Mutations in an antibody Fv modelled against an SlmA-like protein

The target is the nucleoid occlusion factor SlmA-like C-terminal domain-containing protein from a Gammaproteobacteria bacterium.

Target sequence: MTRPRSTTRKFKQIFSKIEFQIKQNLQKYEQQTKKKLALPSASSANLLLAFVEGGIQQFVRSGFTEKPSQRISDQAAFLTRSLLK

Starting Fv, with heavy (H:) and light (L:) chains each numbered sequentially: VH: DVQLQESGPSLVKPSQTLSLTCSVTGDSITSEYWSWIRKFPGNRLEYMGYVYSSDSIYYNPSLKSRISITRDTSKNQYYLDLNSVTTEDTATYYCANDPLAYWGQGTLVTVSA VL: DIVLTQSPATLSVTPGNSVSLSCRASQSVNDFLHWYQQKSHESPRLLIKFASVRLSGIPSRFSGSGSGTDFTLSINSVETEDFGMYFCQQFTFGSFTFGGGTKLEIK

Predicted complex (target, then binder):
């Protein structure tokens, strides 16, 4: 059962700002290297943030018992390499 | 090529809600960040906010809870609602895409009794 | 809030001469700073992204430099079409502000 909370909106705002900053850095990468990302910068930023949020949510659902550190690191490295060509 | 066009009333009374539409052609609004900017008399520009998705929205803190930016993907449009306007909200309003490379022509909105 | 201070407020120049426009940030914005031109009765036009990257179609007489807090837009051999307003804008982590502008006018 999902219950909305007043803090849900605050988390969305924080993550929205982080997502935008990721997008800005990806756009800077394209501009400075003259390379294209595998996905548009907005979509790439959304993918990366969704991946991190998902990992956090999995950790929370486990009751803070399944630390994702190594698994998430390997997966993030793969996604980043795939986006940056 | 991406084209943006603002539409809405040119005159709004104080305390009312200013509502504008940006119509986008040449790209889907789901693929980019879409912004509202305004230019006051005296050539001062203010970034008002953006929308990307229901969960990726930014509002300028100076506008607090007065501003709402929404979209309708079926019409390929996004919207500005600014509540409780005063004469200080008189400005030319622009819609633009990220990173503000394509802008609409702008629409002057005057707030006057 | 990050304040962008542009100087001078007005710059009078004879066509053919070169000018530099200053934008200073109250705290570091790294290179997340853009430059815009706005002529009378026109929408703003993006010139420079990320402090120094000229947009396609922008004449090579425009260039940008700087990082952190001090930024410069340079126009070599100003042409009559270059007169108008110039704005800097920063995009740093949830803060989006424009400078007050520099008016470039004929001397």
């Amino acid at each position: 059962m999902t219950r909305p909370r007043s803090t849900t909106r605050k988390f969305k705002q924080i993550f929205s700002k982080i997502e935008f900053q990721i997008k800005q850095n990806l756009q800077k990468y394209e501009q400075q290297t003259k390379k294209k990302l595998a996905l548009p910068s907005a979509s790439s930023a959304n993918l990366l943030l969704a991946f991190v949020e998902g990992g956090i949510q999995q950790f929370v659902r486990s009751g803070f018992t399944e630390k994702p550190s190594q698994r998430i690191s390997d997966q993030a490295a793969f996604l980043t390499r795939s986006l940056l060509k | 090529d991406v084209q943006l066009q603002e539409s809405g009333p040119s005159l709004v009374k104080p305390s009312q809600t200013l509502s504008l539409t940006c119509s986008v052609t040449g790209d889907s609004i789901t693929s980019e960040y879409w912004s509202w900017i305004r230019k006051f008399p005296g050539n001062r520009l203010e970034y008002m906010g953006y929308v990307y998705s229901s969960d990726s929205i930014y509002y300028n803190p100076s506008l607090k809870s007065r501003i709402s930016i929404t979209r309708d993907t079926s019409k390929n449009q996004y919207y500005l609602d600014l509540n409780s306007v005063t004469t200080e909200d008189t400005a030319t309003y622009y819609c633009a895409n990220d990173p503000l490379a394509y802008w609409g022509q702008g629409t002057l909105v005057t707030v006057s009794a | 809030d990050i304040v962008l201070t542009q100087s001078p407020a007005t710059l009078s120049v004879t066509p053919g001469n070169s000018v530099s426009l200053s934008c200073r940030a109250s705290q570091s914005v790294n290179d997340f700073l853009h430059w815009y031109q706005q002529k009378s009765h026109e929408s703003p036009r993006l010139l420079i992204k990320f402090a120094s990257v000229r947009l396609s179609g922008i004449p090579s007489r425009f260039s940008g430099s700087g990082s952190g807090t001090d930024f410069t837009l340079s126009i070599n051999s100003v042409e009559t079409e270059d007169f108008g307003m110039y704005f800097c804008q920063q995009f740093t982590f949830g803060s989006f502000t424009f400078g007050g502008g520099t008016k470039l006018e004929i001397k």

Every structure and every effect on binding described here comes from computation, not experiment.

The predicted outcome of the first trial, H:Tyr50Thr/H:Tyr52Ser, is no real change in binding. In CDR-H2, H:Thr50 still packs against target Phe20 but lacks the tyrosine's hydrogen bonds to Ser16 (target residues carry no prefix). H:Ser52 gives up the packing on Ala42 and Asn46, and the H:Asp55 salt bridge to Lys12 also goes. New contacts may compensate, as H:Glu32 pairs with Lys23 and H:Tyr33 hydrogen-bonds to Glu19. The starting design remains the baseline, the best design so far.

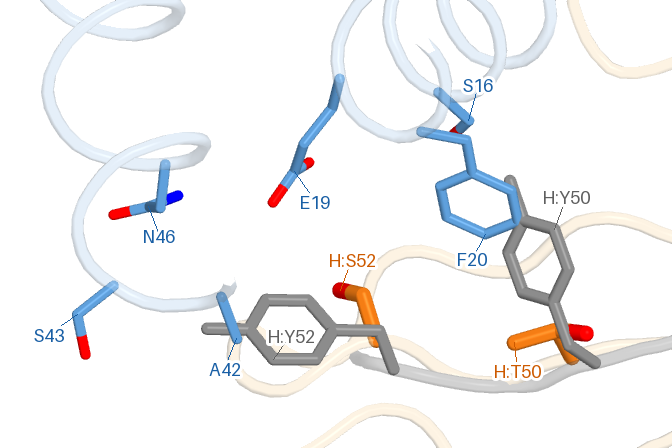
H:Tyr50Thr/H:Tyr52Ser near Ser16, Glu19, Phe20, Ala42 and Asn46, with old side chains gray, new ones orange and target residues blue. Throughout, dashed lines are the polar contacts of just the one model drawn; the text follows the consensus of the predictions, so the two can differ.

Trial 2 evaluates L:Asp31Thr/L:Phe50Leu, and the result is a looser predicted binder than the baseline. Originally, L:Asp31 in CDR-L1 forms a salt bridge with Lys28, while L:Phe50 in CDR-L2 lies against Gln27, Lys28 and Gln31. The variant adopts a different pose, with L:Leu50 on Ser82 and Leu83 and L:Thr31 grazing Leu47. The charge, the ring or both may help hold the original orientation.

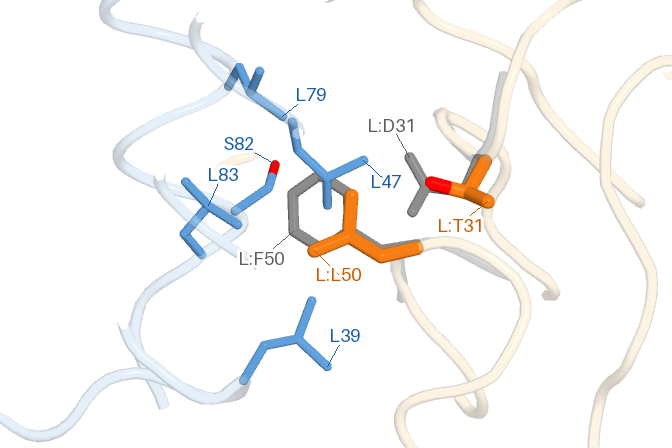
L:Asp31Thr/L:Phe50Leu near Leu47, Ser82 and Leu83, with the old binder superimposed on the new pose.

In trial 3, the computed consequence of L:Asp31Gln/L:Phe96Ile is greatly weakened binding. Neutral glutamine cannot reproduce the salt bridge to Lys28, and isoleucine removes a CDR-L3 ring that rests on Phe20. Either loss could matter, but the variant has no reliable placement from which to judge.

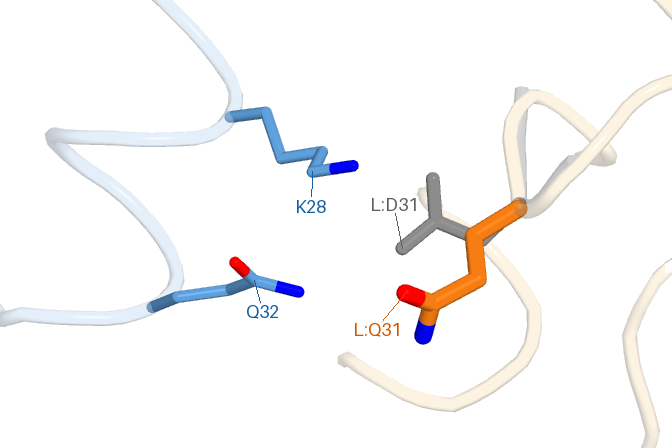
L:Asp31Gln beside Lys28 and Gln32, with the variant superimposed on the earlier design's pose.

With L:Val53Tyr/L:Thr92Tyr, in trial 4, binding is expected to improve. In CDR-L2, L:Val53 contacts only Gln31, whereas the larger tyrosine reaches Gln32 as well. L:Tyr92 in CDR-L3 merely brushes Gln21, as the threonine does. Wider coverage of the target helix is a plausible reason for the gain, although neither mutation is tested alone. Both enter the baseline.

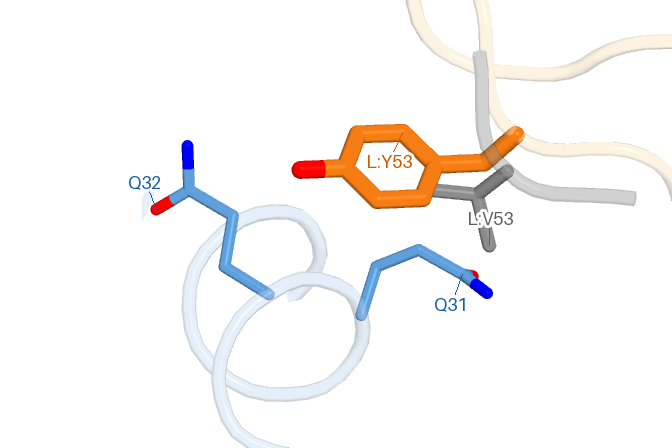
L:Val53Tyr beside Gln31 and Gln32.

Trial 5 assesses H:Asp98Glu/L:Asp31Gly, and the computed verdict is strongly detrimental. In the baseline, H:Asp98 in CDR-H3 forms a salt bridge with Lys23 and a hydrogen bond with Gln27. Glutamate keeps the charge but carries it farther from the backbone, while glycine removes the side chain that pairs with Lys28. No dependable pose emerges to show which change matters more.

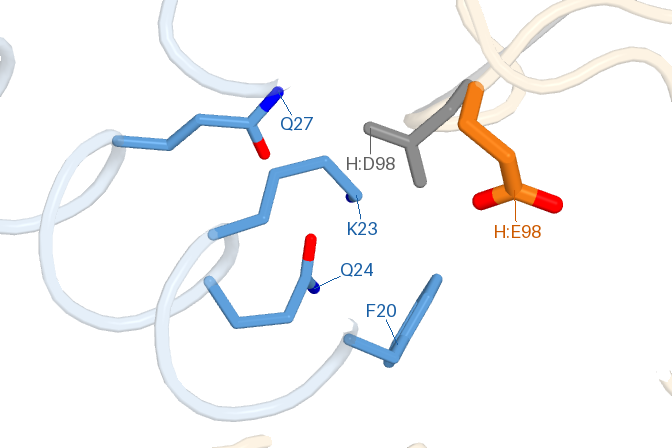
H:Asp98Glu among Phe20, Lys23, Gln24 and Gln27, with the variant overlaid on the earlier design's pose.

The H:Asp55Glu/L:Phe50Arg variant of trial 6 is predicted to engage the target far less strongly than the baseline does. The heavy-chain mutation lengthens the acid that pairs with Lys12. The light-chain mutation replaces the ring lying on Lys28 with a positive charge, which might repel that lysine. The variant's position is too uncertain to confirm this.

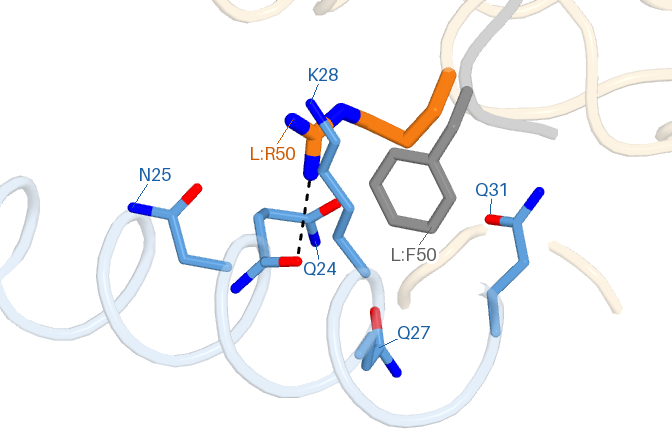
L:Phe50Arg with Gln24, Asn25, Gln27, Lys28 and Gln31.

In trial 7, the modelled outcome of L:Phe93Gln/L:Gly94Tyr is a large loss of binding. In CDR-L3, L:Phe93 packs against Gln21 and hydrogen-bonds to it through the backbone, while L:Gly94 just skims Lys17 and Gln21. Losing the hydrophobic ring or adding a bulky neighbour could disturb the loop, but there is no trustworthy complex to inspect.

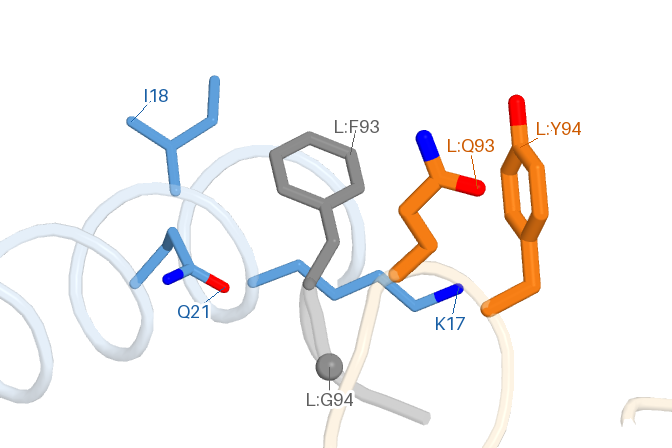
L:Phe93Gln/L:Gly94Tyr near Lys17, Ile18 and Gln21, with the variant placed in the earlier design's pose.

Trial 8 evaluates H:Asp55Ile/L:Phe91Pro, which yields a tighter predicted binder than the baseline. H:Ile55 gives up the Lys12 salt bridge and makes a backbone hydrogen bond to Ser16. In CDR-L3, L:Pro91 loses the contact with Phe20 but stays against Gln24 and gains a backbone hydrogen bond to it. Its neighbour L:Tyr92 now packs against Gln21. Proline restricts the backbone and may favor a loop shape that suits the helix, though its contribution is not isolated. Both mutations are carried forward.

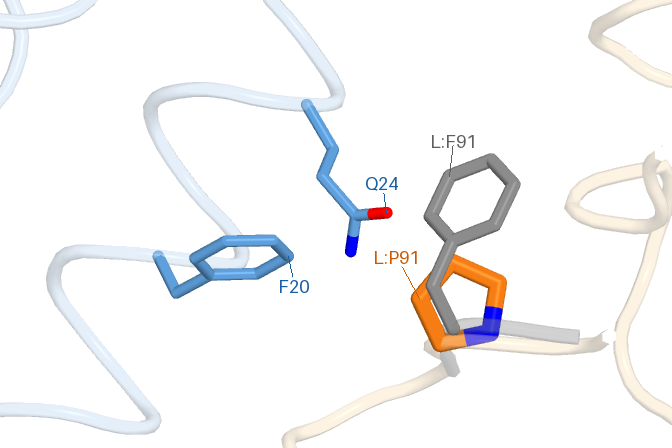
L:Phe91Pro beside Phe20 and Gln24.

The predicted consequence of H:Tyr58Thr/L:Phe93Leu, in trial 9, is preserved binding. H:Thr58 in CDR-H2 retains the tyrosine's packing on Lys17 and adds a hydrogen bond to Ser16. L:Leu93 keeps both the packing and the backbone hydrogen bond with Gln21. Neither site appears to need an aromatic ring, and the baseline is unchanged.

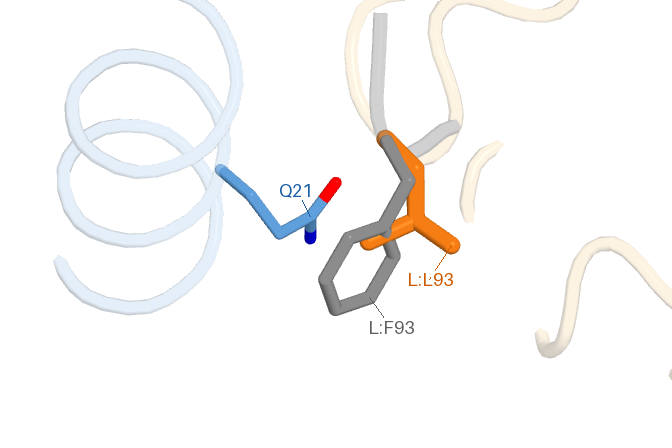
L:Phe93Leu next to Gln21.

With H:Tyr59Phe/L:Tyr53Ile, in trial 10, binding is expected to stay about the same. Like the tyrosine, H:Phe59 in CDR-H2 rests on Arg9 and bonds to Gln13 through its backbone, so the hydroxyl seems dispensable. L:Ile53 touches Gln31 but not Gln32. Elsewhere, framework residue L:Lys49 gains packing on Gln31 and H:Tyr52 leaves Asn46. The Gln32 contact from trial 4 therefore looks inessential here. Neither mutation is kept.

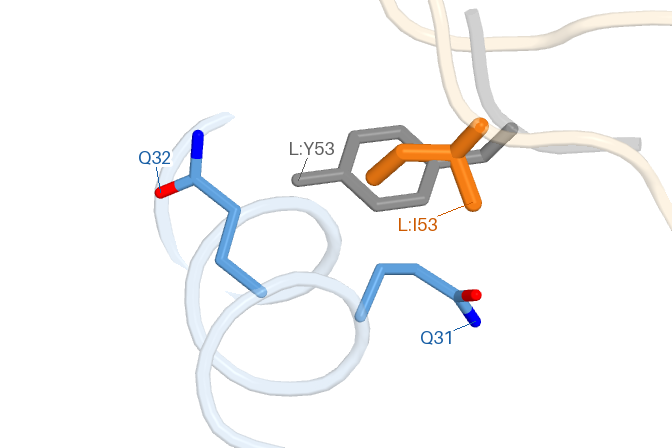
L:Tyr53Ile beside Gln31 and Gln32.

Trial 11 assesses L:Phe50Asp/L:Phe93His, and the computed verdict is detrimental. L:Asp50 hydrogen-bonds to Gln31 but loses the ring's packing across Gln27, Lys28 and Gln31. L:His93 makes no lasting contact with the target. Nearby, L:Phe32 comes off Lys28, L:Tyr53 off Gln32 and L:Tyr92 off Gln21. The new polar bond apparently cannot replace so much light-chain packing.

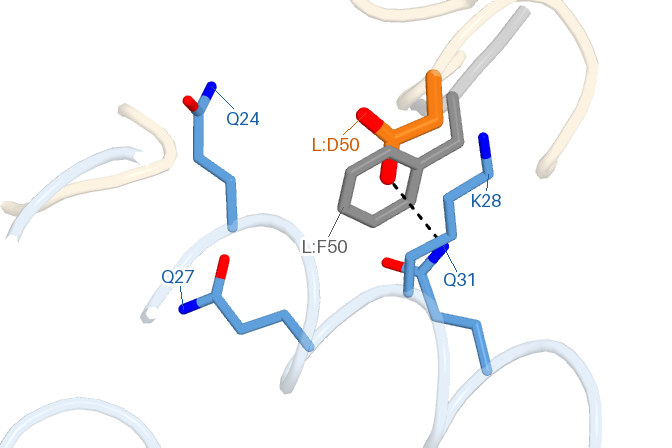
L:Phe50Asp among Gln24, Gln27, Lys28 and Gln31.

The L:Phe50Tyr/L:Phe93Ser variant of trial 12 is modelled as engaging the target less strongly than the baseline does. L:Tyr50 stays on Gln27 and Lys28 and adds a hydrogen bond to Gln27, but no longer meets Gln31. Neither L:Ser93 nor L:Tyr92 keeps the packing on Gln21. Together with trials 7, 9 and 11, this suggests that a hydrophobic residue at L:93 supports the loop, although every polar replacement comes with another mutation.

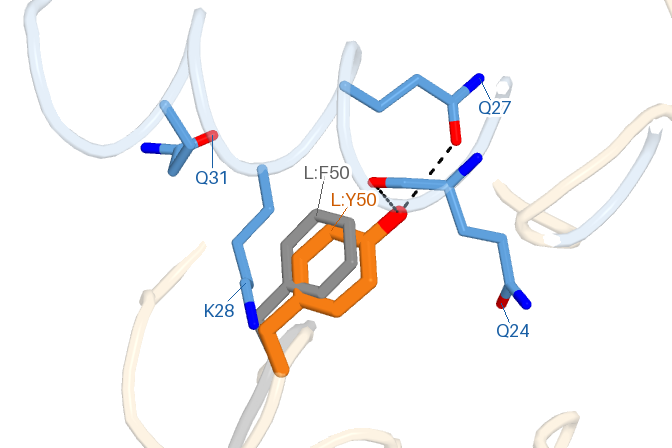
L:Phe50Tyr among Gln24, Gln27, Lys28 and Gln31.

In trial 13, the predicted outcome of H:Glu32Asn/L:Gly94Glu is a gain in binding. Where glycine hardly reaches Lys17, L:Glu94 packs along it and forms a salt bridge. Position H:32 in CDR-H1 has no persistent target contact before or after. Meanwhile, H:Asp98 shifts its packing from Phe20 to Lys23 and regains its hydrogen bond to Gln27. The new charge pair is the most direct explanation, but an indirect effect of H:Asn32 is also possible. Both mutations join the baseline.

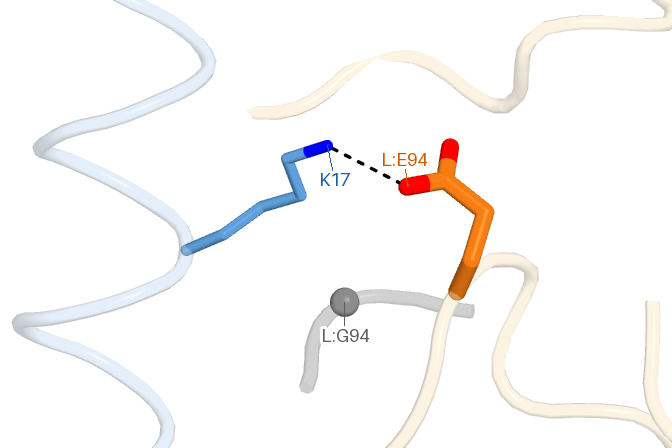
L:Gly94Glu next to Lys17.

Trial 14 evaluates H:Tyr33Arg/L:Tyr92Leu, and the result is a far looser predicted binder. In the baseline, H:Tyr33 in CDR-H1 sits against Phe20, Lys23 and Ala42. L:Tyr92 by now packs against Gln21 and Gln24, with a backbone hydrogen bond to Gln21 and a further bond to Asn25. Arginine would bring positive charge near Lys23, and leucine has neither ring nor hydroxyl. Both explanations are tentative, because the variant cannot be placed with confidence.

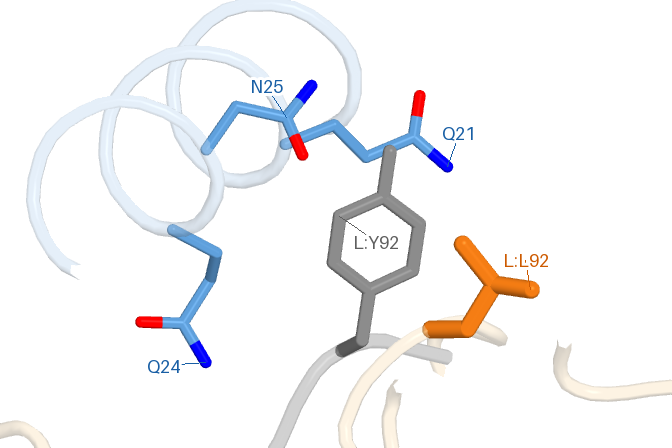
L:Tyr92Leu with Gln21, Gln24 and Asn25.

The computed consequence of H:Tyr50Phe/L:Glu94Phe, in trial 15, is weakened binding. H:Phe50 packs against Ser16 and Phe20 but has no hydroxyl to bond to the Ser16 backbone. L:Phe94 stays on Lys17, with a backbone hydrogen bond replacing the salt bridge. L:Tyr92 also loses its hydrogen bonds and its packing on Gln24. Since trial 1 tolerates the loss of bonding between H:50 and Ser16, the CDR-L3 changes may matter more.

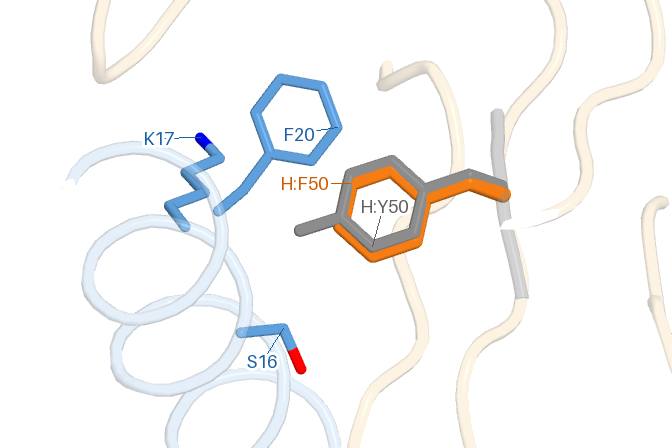
H:Tyr50Phe near Ser16, Lys17 and Phe20.

With H:Tyr33Phe/H:Asp98Glu, in trial 16, binding is expected to be compromised. H:Phe33 keeps the tyrosine's packing and also reaches Glu19. H:Glu98 retains the Lys23 salt bridge but packs against Phe20 instead of Lys23 and loses the Gln27 hydrogen bond. In CDR-H2, H:Ile55 releases Ser16, and H:Tyr59 releases Arg9 and Gln13. The longer acid may fit poorly, consistent with trial 5, but the missing hydroxyl could also contribute.

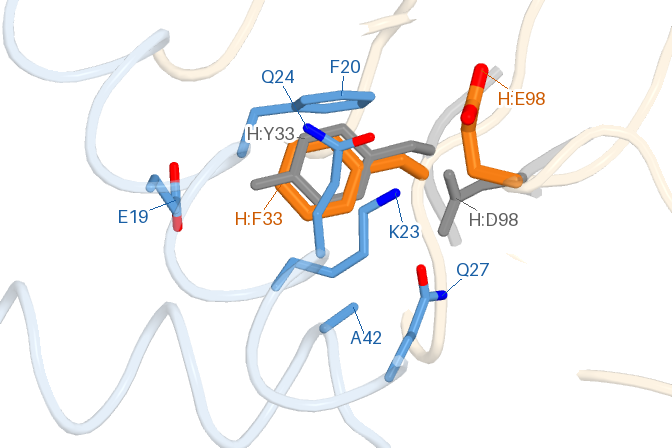
H:Tyr33Phe/H:Asp98Glu among Glu19, Phe20, Lys23, Gln27 and Ala42.

The best design overall is the baseline from trial 13, which carries H:Glu32Asn/H:Asp55Ile/L:Val53Tyr/L:Phe91Pro/L:Thr92Tyr/L:Gly94Glu. Its predicted binding is far better than that of the starting design, and its interface is modelled with moderate confidence.

Final sequence: VH: DVQLQESGPSLVKPSQTLSLTCSVTGDSITSNYWSWIRKFPGNRLEYMGYVYSSISIYYNPSLKSRISITRDTSKNQYYLDLNSVTTEDTATYYCANDPLAYWGQGTLVTVSA VL: DIVLTQSPATLSVTPGNSVSLSCRASQSVNDFLHWYQQKSHESPRLLIKFASYRLSGIPSRFSGSGSGTDFTLSINSVETEDFGMYFCQQPYFESFTFGGGTKLEIK

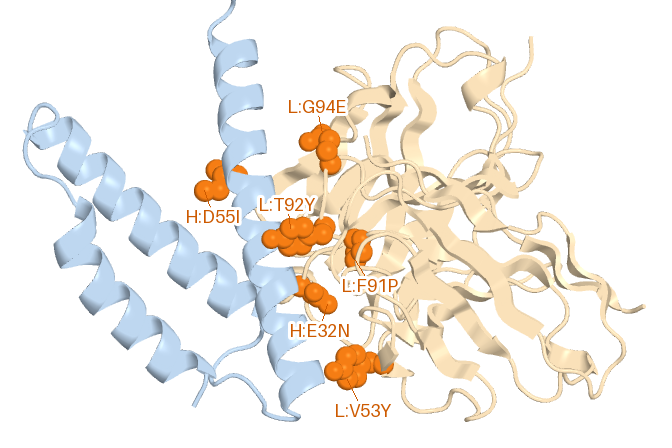
The final complex, with the target pale blue, the binder pale orange and side chains that differ from the start shown as orange spheres.

The predictions favor a binder that follows the target's helical surface from Arg9 to Gln32 and meets its central lysines with acids: L:Glu94 at Lys17, the short H:Asp98 at Lys23 and L:Asp31 at Lys28. A salt bridge to Lys12 appears dispensable. Around these pairs they favor aromatic packing, with H:Tyr33 and L:Phe96 on Phe20, L:Phe50 across Gln27, Lys28 and Gln31, and L:Tyr92 beside L:Pro91 at Gln21, Gln24 and Asn25. Smaller side chains are tolerated at H:50, H:52, H:58 and L:53, as is leucine at L:93.

The predictions disfavor removing the acids at L:31 and L:94, lengthening H:Asp98, replacing L:Phe50 or L:Tyr92, and placing arginine near the lysines. They also disfavor polar residues at L:93, even though L:Phe93 is not among the final contacts. Because all mutations are tested in pairs, each single-position preference remains an inference.